Researcher: The target is an ArsR family DNA-binding transcriptional regulator from the Terrabacteria group, possibly just one domain of it.

Target sequence: MRYACDVEALAALADPVRRELVGLLARRGELAAGELAARFPVSRPAISRHLRVLREAGLVTARAEGKRRLYALDPAPLREIDDWLEPYRDLWARRLDALDTEIARGRRARRTGDDA

Starting binder: NDDDEEEEEEEEEEEEEVEEENEEAVKKFKARTARINKKFAKVIAFAKEVIENGSGEDLAALLAFVEAAKHSLTMQWIRALRQFLDAQ

This is the structural model for those sequences.
Amino acid sequence: MRYACDVEALAALADPVRRELVGLLARRGELAAGELAARFPVSRPAISRHLRVLREAGLVTARAEGKRRLYALDPAPLREIDDWLEPYRDLWARRLDALDTEIARGRRARRTGDDA
Amino acid sequence: NDDDEEEEEEEEEEEEEVEEENEEAVKKFKARTARINKKFAKVIAFAKEVIENGSGEDLAALLAFVEAAKHSLTMQWIRALRQFLDAQ
């Protein structure tokens, strides 16, 4: 289902390691898990777990090539997610700007009492 | 697990050579990603402070706002990624 895939993709891409993995695949095309893991300061099992999350969210595919698994980005869900988000884009951008302003003004640790 | 130790050791320079045709797109995508990641770090640090130092009703409202900000950042990154892929 498209909406289920979109929700999982959003959750999956809130993680910086998974964004980097996806970005690397977007720039390089197909890569084996070892090639991906070489770029990160995390364990090989952690990379495999991230790849599994991305596959379950529909963001990457894997294919066997001999004894290796090659991972690639699936761009189709990204198109659908981007289209789905269009009506909300301005609203959410404004919310982020408001939060960024509050963080910059030193309200990072407390609620919005009288500090601002 | 899907651990695969027999990865290709092909030289990334050859793949980088092909992507040099899209050097501007790659640089733009990396720059957008870096800015978005910095904003993620700020939002996460803020959320952590709220959780450690906040309580009550204000905490729930602030966490909901933080989650919305995380969604907005993710959506901005998805747009950047799609724009990069479309430029290929």
């Amino acid at each position: 289902m498209r909406y289920a895939c979109d929700v999982e993709a959003l959750a999956a891409l809130a993680d910086p390691v998974r964004r980097e993995l996806v970005g690397l695949l977007a720039r390089r095309g197909e890569l084996a898990a070892g090639e991906l893991a070489a770029r990160f300061p995390v364990s090989r099992p952690a990379i495999s777990r991230h790849l599994r999350v991305l596959r379950e969210a529909g963001l990457v595919t894997a294919r066997a090539e001999g004894k290796r698994r090659l991972y690639a980005l699936d761009p189709a869900p990204l198109r659908e997610i981007d289209d789905w988000l269009e009506p909300y884009r301005d609203l959410w951008a404004r919310r982020l700007d408001a939060l960024d302003t509050e963080i910059a003004r030193g309200r990072r640790a407390r609620r919005t009492g009288d500090d601002a | 697990n899907d651990d695969d130790e027999e990865e290709e050791e092909e030289e990334e320079e050859e793949e980088e050579e092909v992507e040099e045709e899209n050097e501007e797109a790659v640089k733009k995508f990396k720059a957008r990603t870096a800015r978005i990641n910095k904003k993620f770090a700020k939002v996460i640090a803020f959320a952590k402070e709220v959780i450690e130092n906040g309580s009550g009703e204000d905490l729930a409202a602030l966490l909901a706002f933080v989650e919305a900000a995380k969604h907005s950042l993710t959506m901005q990154w998805i747009r950047a990624l799609r724009q990069f892929l479309d430029a290929q």

Modeller: All structures here are computed, as is every judgement that a change helps, harms or preserves binding; nothing is measured.

Researcher: In the first trial, is the binder's H71M variant predicted to bind more tightly than the starting sequence?

Modeller: Yes, it is predicted to bind more tightly. In the binder's second helix, His71 rests against target Trp92. Methionine keeps that contact and also reaches target Leu10, so a flexible, nonpolar chain probably suits this greasy patch better. The variant becomes the parent sequence.

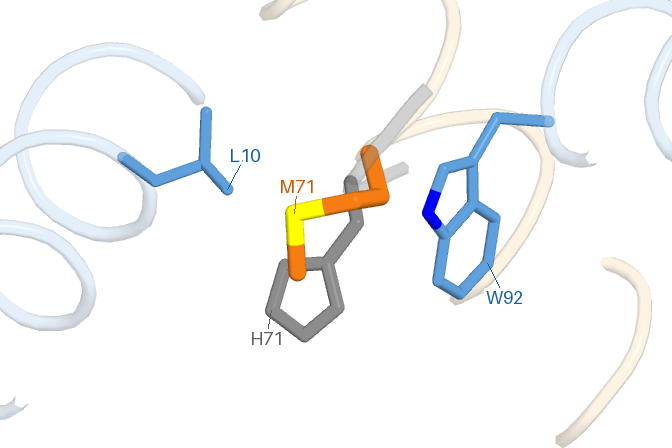
H71M near target Leu10 and Trp92, with the old side chain gray, the new one orange and target residues blue. Each close-up shows one of several predicted models, with close polar atoms joined by dashes; a bond that most other predictions lack is treated as absent in the text.

Researcher: How does L85E fare against that parent sequence?

Modeller: It is predicted to fare far worse, with no reliable placement on the target. Binder Leu85, late in the second helix, touches target Ala26, Leu73 and Pro75. A charged glutamate is probably costly to bury among them.

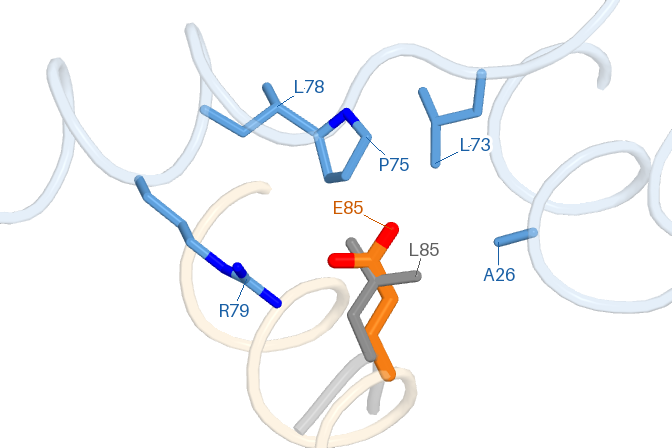
L85E with target Ala26, Leu73 and Pro75.

Researcher: Would M75K/R79P strengthen the binder's grip?

Modeller: No, the predicted grip weakens greatly, and the binding arrangement becomes uncertain. Binder Met75 lies against target Leu10, Leu85 and Trp92, while binder Arg79 forms salt bridges with target Asp82 and Glu86. Lysine brings charge to a nonpolar site, and proline removes the bridges and may disrupt the helix. Either could be responsible.

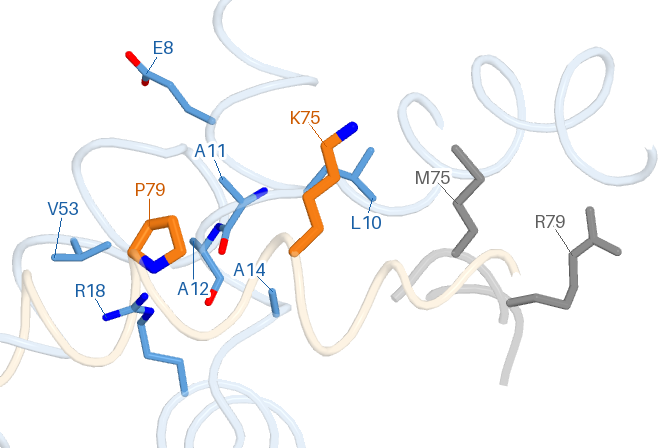
M75K/R79P laid onto the parent's pose, with target residues including Leu10, Ala11 and Ala14.

Researcher: Does the L81F variant bind more tightly?

Modeller: No, predicted binding is far weaker. Binder Leu81 touches target Leu78, and phenylalanine adds target Val22, Gly23, Ala26 and Leu73. But the binder shifts, and its first-helix Phe29 and Lys30 lose target Gly23 and Arg27. The ring seems to make room for itself at the expense of the surrounding fit.

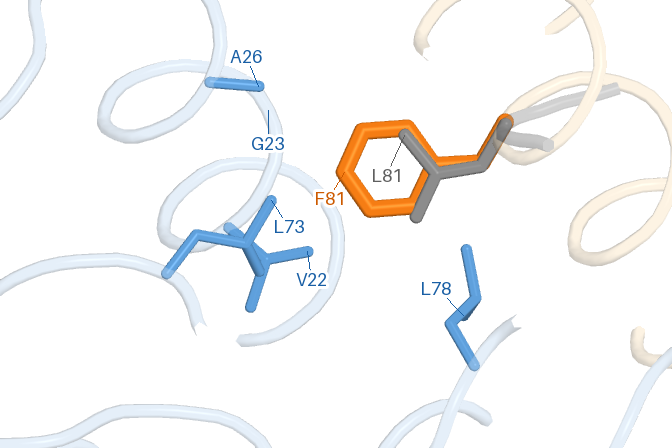
L81F among target Val22, Gly23, Ala26, Leu73 and Leu78.

Researcher: How does F40L/R82K compare with the parent sequence?

Modeller: It comes out far worse in the prediction. In the binder's first helix, Phe40 leans on target Arg19, which leucine only grazes. In the second, Arg82 forms salt bridges with target Asp82 and Asp83; lysine still touches Asp82 but makes neither bridge. Both substitutions keep the general chemistry while losing specific interactions, and their effects can't be separated.

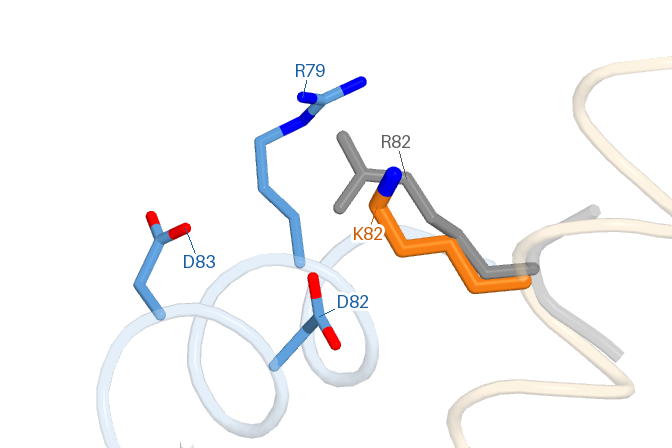
R82K with target Arg79, Asp82 and Asp83.

Researcher: Would A68Q/R79N tighten the hold?

Modeller: No, the modelled hold weakens. Binder Ala68 sits against target Trp92 and Arg95, whereas glutamine merely brushes Arg95. At binder position 79, asparagine replaces the salt bridges to target Asp82 and Glu86 with a hydrogen bond to Asp82. It escapes the like charge of target Arg89, but that apparently doesn't offset the pair's losses.

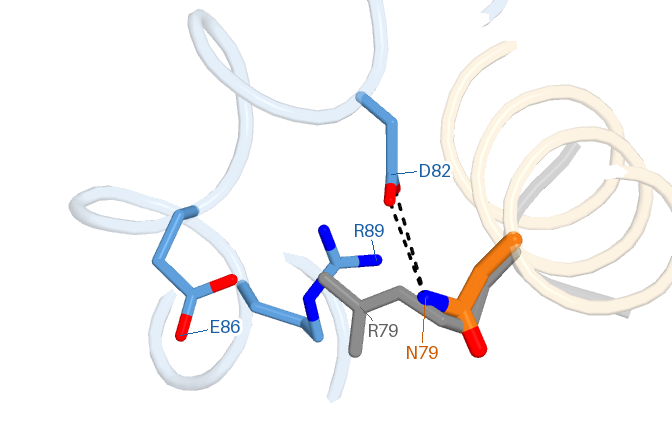
R79N with target Asp82, Glu86 and Arg89.

Researcher: Is the F46L variant a tighter binder?

Modeller: No, predicted binding is essentially unchanged. Binder Phe46, in the first helix, contacts target Leu99 and Ile103; leucine contacts Ile103 and Arg107. The binder moves, its Ser72 losing a hydrogen bond to the backbone of target Trp92 and its Phe65 gaining target Leu96, Leu99 and Asp100. These changes may cancel out, and the parent sequence stays.

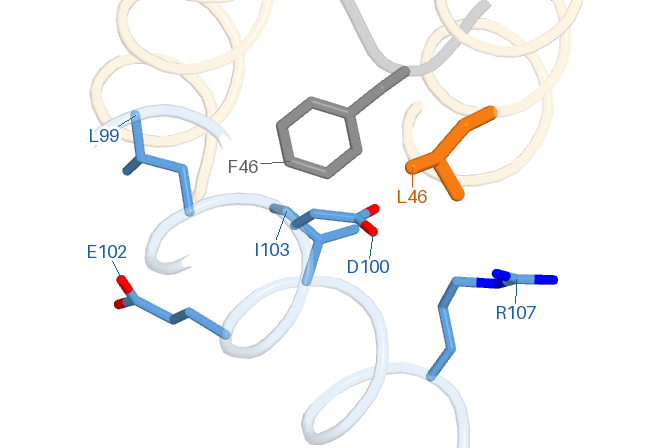
F46L with target Leu99, Ile103 and Arg107.

Researcher: How does K42R fare?

Modeller: About equally, by prediction. Binder Lys42, in the first helix, only skims target Ile103 and Arg107 here, and arginine makes no lasting contact. Exchanging positive side chains at the rim seems to matter little, and the substitution isn't kept.

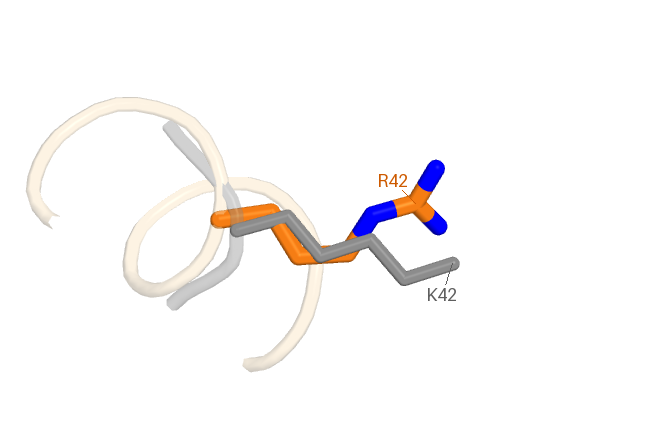
K42R, with the old binder laid onto the new pose and no target residue close enough to draw.

Researcher: Would T74Y strengthen the grip?

Modeller: No, it weakens the predicted grip greatly. Binder Thr74, in the second helix, nestles against target Leu10 and Leu13. Tyrosine keeps both and adds hydrogen bonding to the backbone of target Ala9 and Leu10. However, binder Ile78 loses target Leu13 and Leu85, and binder Asn37 loses its hydrogen bond to target Arg19. The bulky ring probably props its neighbours away.

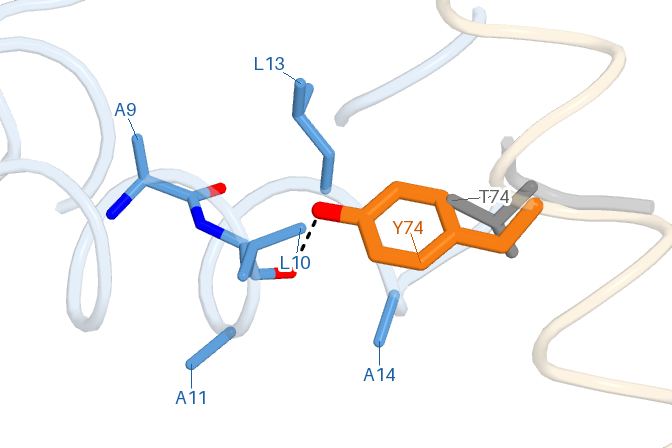
T74Y with target Ala9, Leu10 and Leu13.

Researcher: Does the F46Y/G54E variant bind more tightly?

Modeller: Yes, tighter binding is predicted, and it becomes the parent sequence. Binder Tyr46 touches target Leu99 and Ile103 just as phenylalanine does. Position 54 lies in a binder loop, where neither glycine nor glutamate steadily meets the target. The contacts don't explain the gain, and neither substitution can take the credit alone.

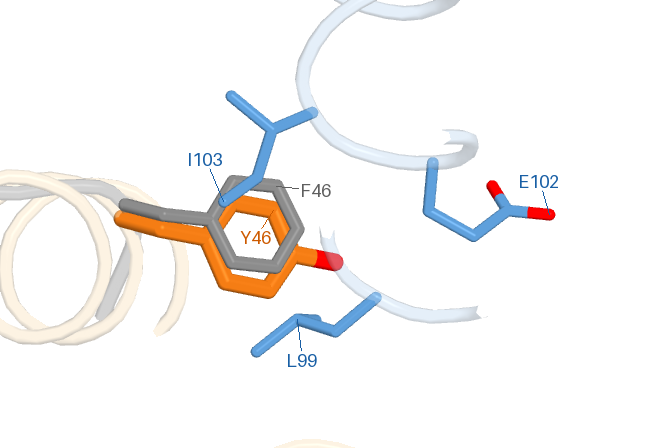
F46Y with target Leu99, Glu102 and Ile103.

Researcher: How does F40L/T74G compare with the new parent sequence?

Modeller: It is predicted to fare far worse. Binder position 40 lets go of target Arg19, and glycine at 74, having no side chain, gives up target Leu10 and Leu13. Glycine may also loosen the helix. Both trials containing F40L fall sharply, which casts suspicion on it without isolating it.

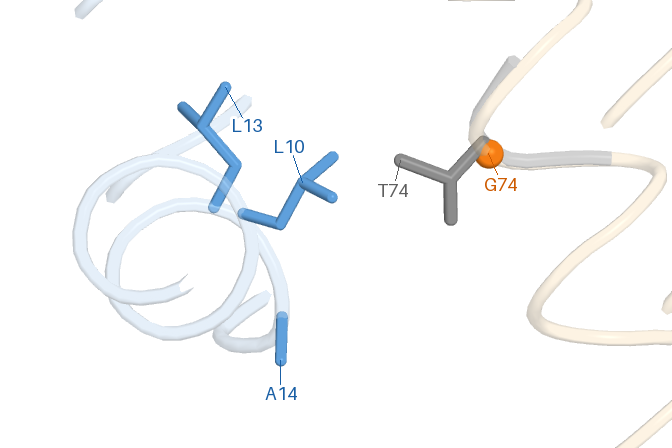
T74G with target Leu10, Leu13 and Ala14.

Researcher: Would F65L/T74I improve the hold?

Modeller: No, modelled binding stays roughly where it was, so the pair isn't kept. At position 65 in the binder's second helix, leucine retains phenylalanine's contacts with target Ala98 and Leu99 and adds Arg95. Binder Ile74 keeps target Leu10 and Leu13 and adds Ala14. Isoleucine is branched like threonine and much slimmer than tyrosine, which may be why it is tolerated.

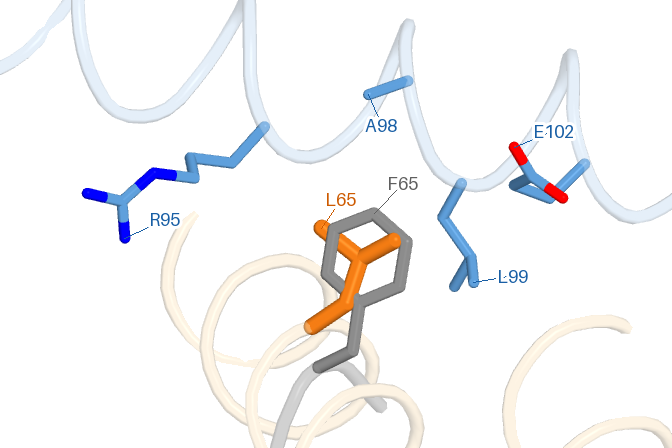
F65L with target Arg95, Ala98 and Leu99.

Researcher: Does the V26E variant bind more tightly?

Modeller: No, the prediction is essentially unchanged. Binder Val26, in the first helix, touches target Arg27, and glutamate adds a salt bridge to it. If that bridge is exposed, competition from water may leave little net benefit. The parent sequence stays.

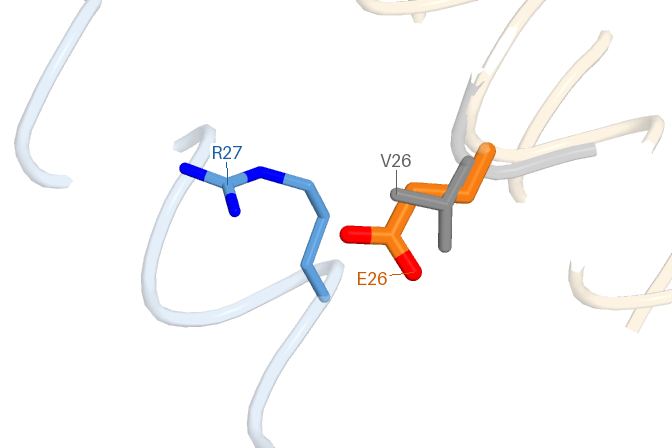
V26E with target Arg27.

Researcher: How does I78V fare?

Modeller: Worse, according to the prediction. Binder Ile78, in the second helix, reaches target Leu13, Leu78, Ile81, Asp82 and Leu85. Valine, shorter by one carbon, keeps only Leu78 and Ile81, probably leaving this largely hydrophobic pocket underfilled.

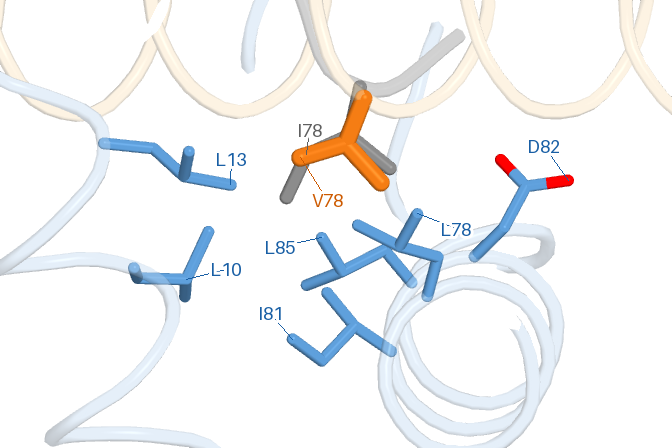
I78V among target Leu13, Leu78, Ile81, Asp82 and Leu85.

Researcher: Would F65L/M75I strengthen the grip?

Modeller: Yes, it strengthens predicted binding and is carried forward. Binder Leu65 keeps target Leu99 but loses Ala98. Binder Ile75 keeps target Leu85 and Trp92, without methionine's contact to Leu10 or the backbone hydrogen bond to Arg89. Nearby, binder Ala69 gains target Leu96. The helix may seat better, though the contacts don't clearly explain the gain. F65L with T74I is neutral, which hints at M75I without proving its role.

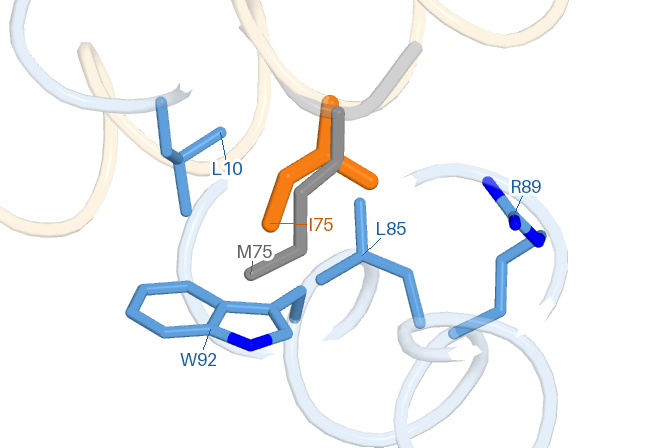
M75I with target Leu10, Leu85, Arg89 and Trp92.

Researcher: Does N37L/L81F bind more tightly than this parent sequence?

Modeller: No, predicted binding is far weaker. Position 37 in the binder's first helix only grazes target Arg19, as asparagine or leucine. Binder Phe81 again spreads from target Leu78 to Val22, Gly23, Ala26 and Leu73, while binder Phe29 and Lys30 again lose target Gly23 and Arg27. Since L81F alone does similar harm, it is the likely cause.

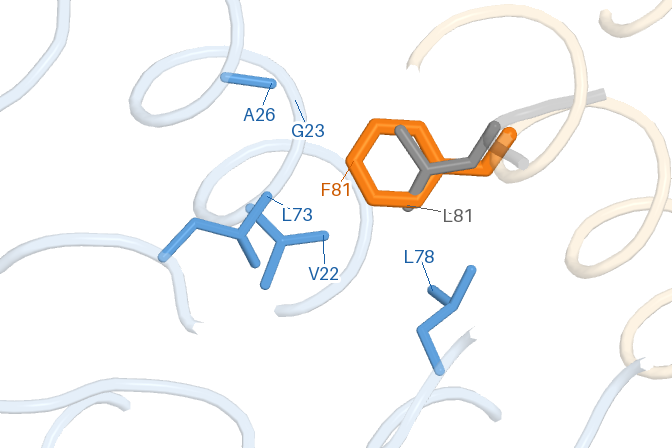
L81F with target Val22, Gly23, Ala26, Leu73 and Leu78.

Researcher: Which design is best overall?

Modeller: The one carrying F46Y/G54E/F65L/H71M/M75I. It is predicted to bind far better than the starting sequence, with a confidently modelled interface.

Final binder: NDDDEEEEEEEEEEEEEVEEENEEAVKKFKARTARINKKFAKVIAYAKEVIENESGEDLAALLALVEAAKMSLTIQWIRALRQFLDAQ

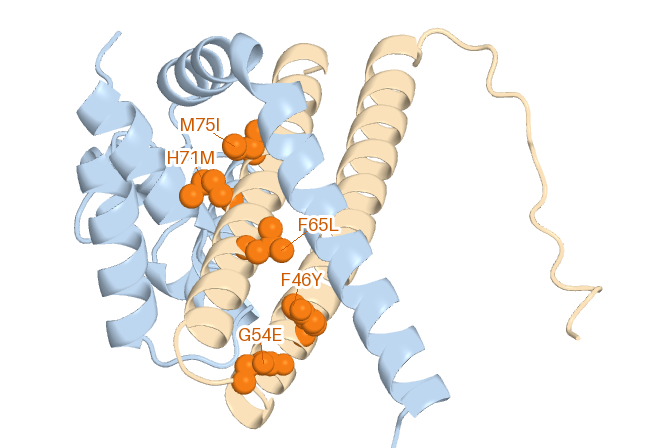
The final complex, with the target pale blue, the binder pale orange and side chains that differ from the start as orange spheres.

Researcher: What does this target want from a binder?

Modeller: The predictions favor a helix presenting well-sized nonpolar side chains. On the binder, that means methionine at 71 for target Leu10 and Trp92, isoleucine at 75 for target Leu85 and Trp92, isoleucine at 78 for the pocket around target Leu78 and Ile81, and leucine at 81 and 85. Position 74 appears to suit a compact, branched residue. Binder Trp77, against target Leu13, Arg19 and Val22, also contributes contacts but is never varied.

Binder Tyr46 and Leu65 cover target Leu99, in a region that tolerates some variation. The predictions also favor keeping binder Phe40 against target Arg19, and binder Arg79 and Arg82 facing target Asp82, Asp83 and Glu86, although those positions are only changed in pairs.

They disfavor charge at binder position 85, aromatic bulk at 74 or 81, and a shorter side chain at 78. Lysine at 75, proline at 79 and glycine at 74 are suspect too. Added contacts seem to help only when the neighbouring residues stay seated.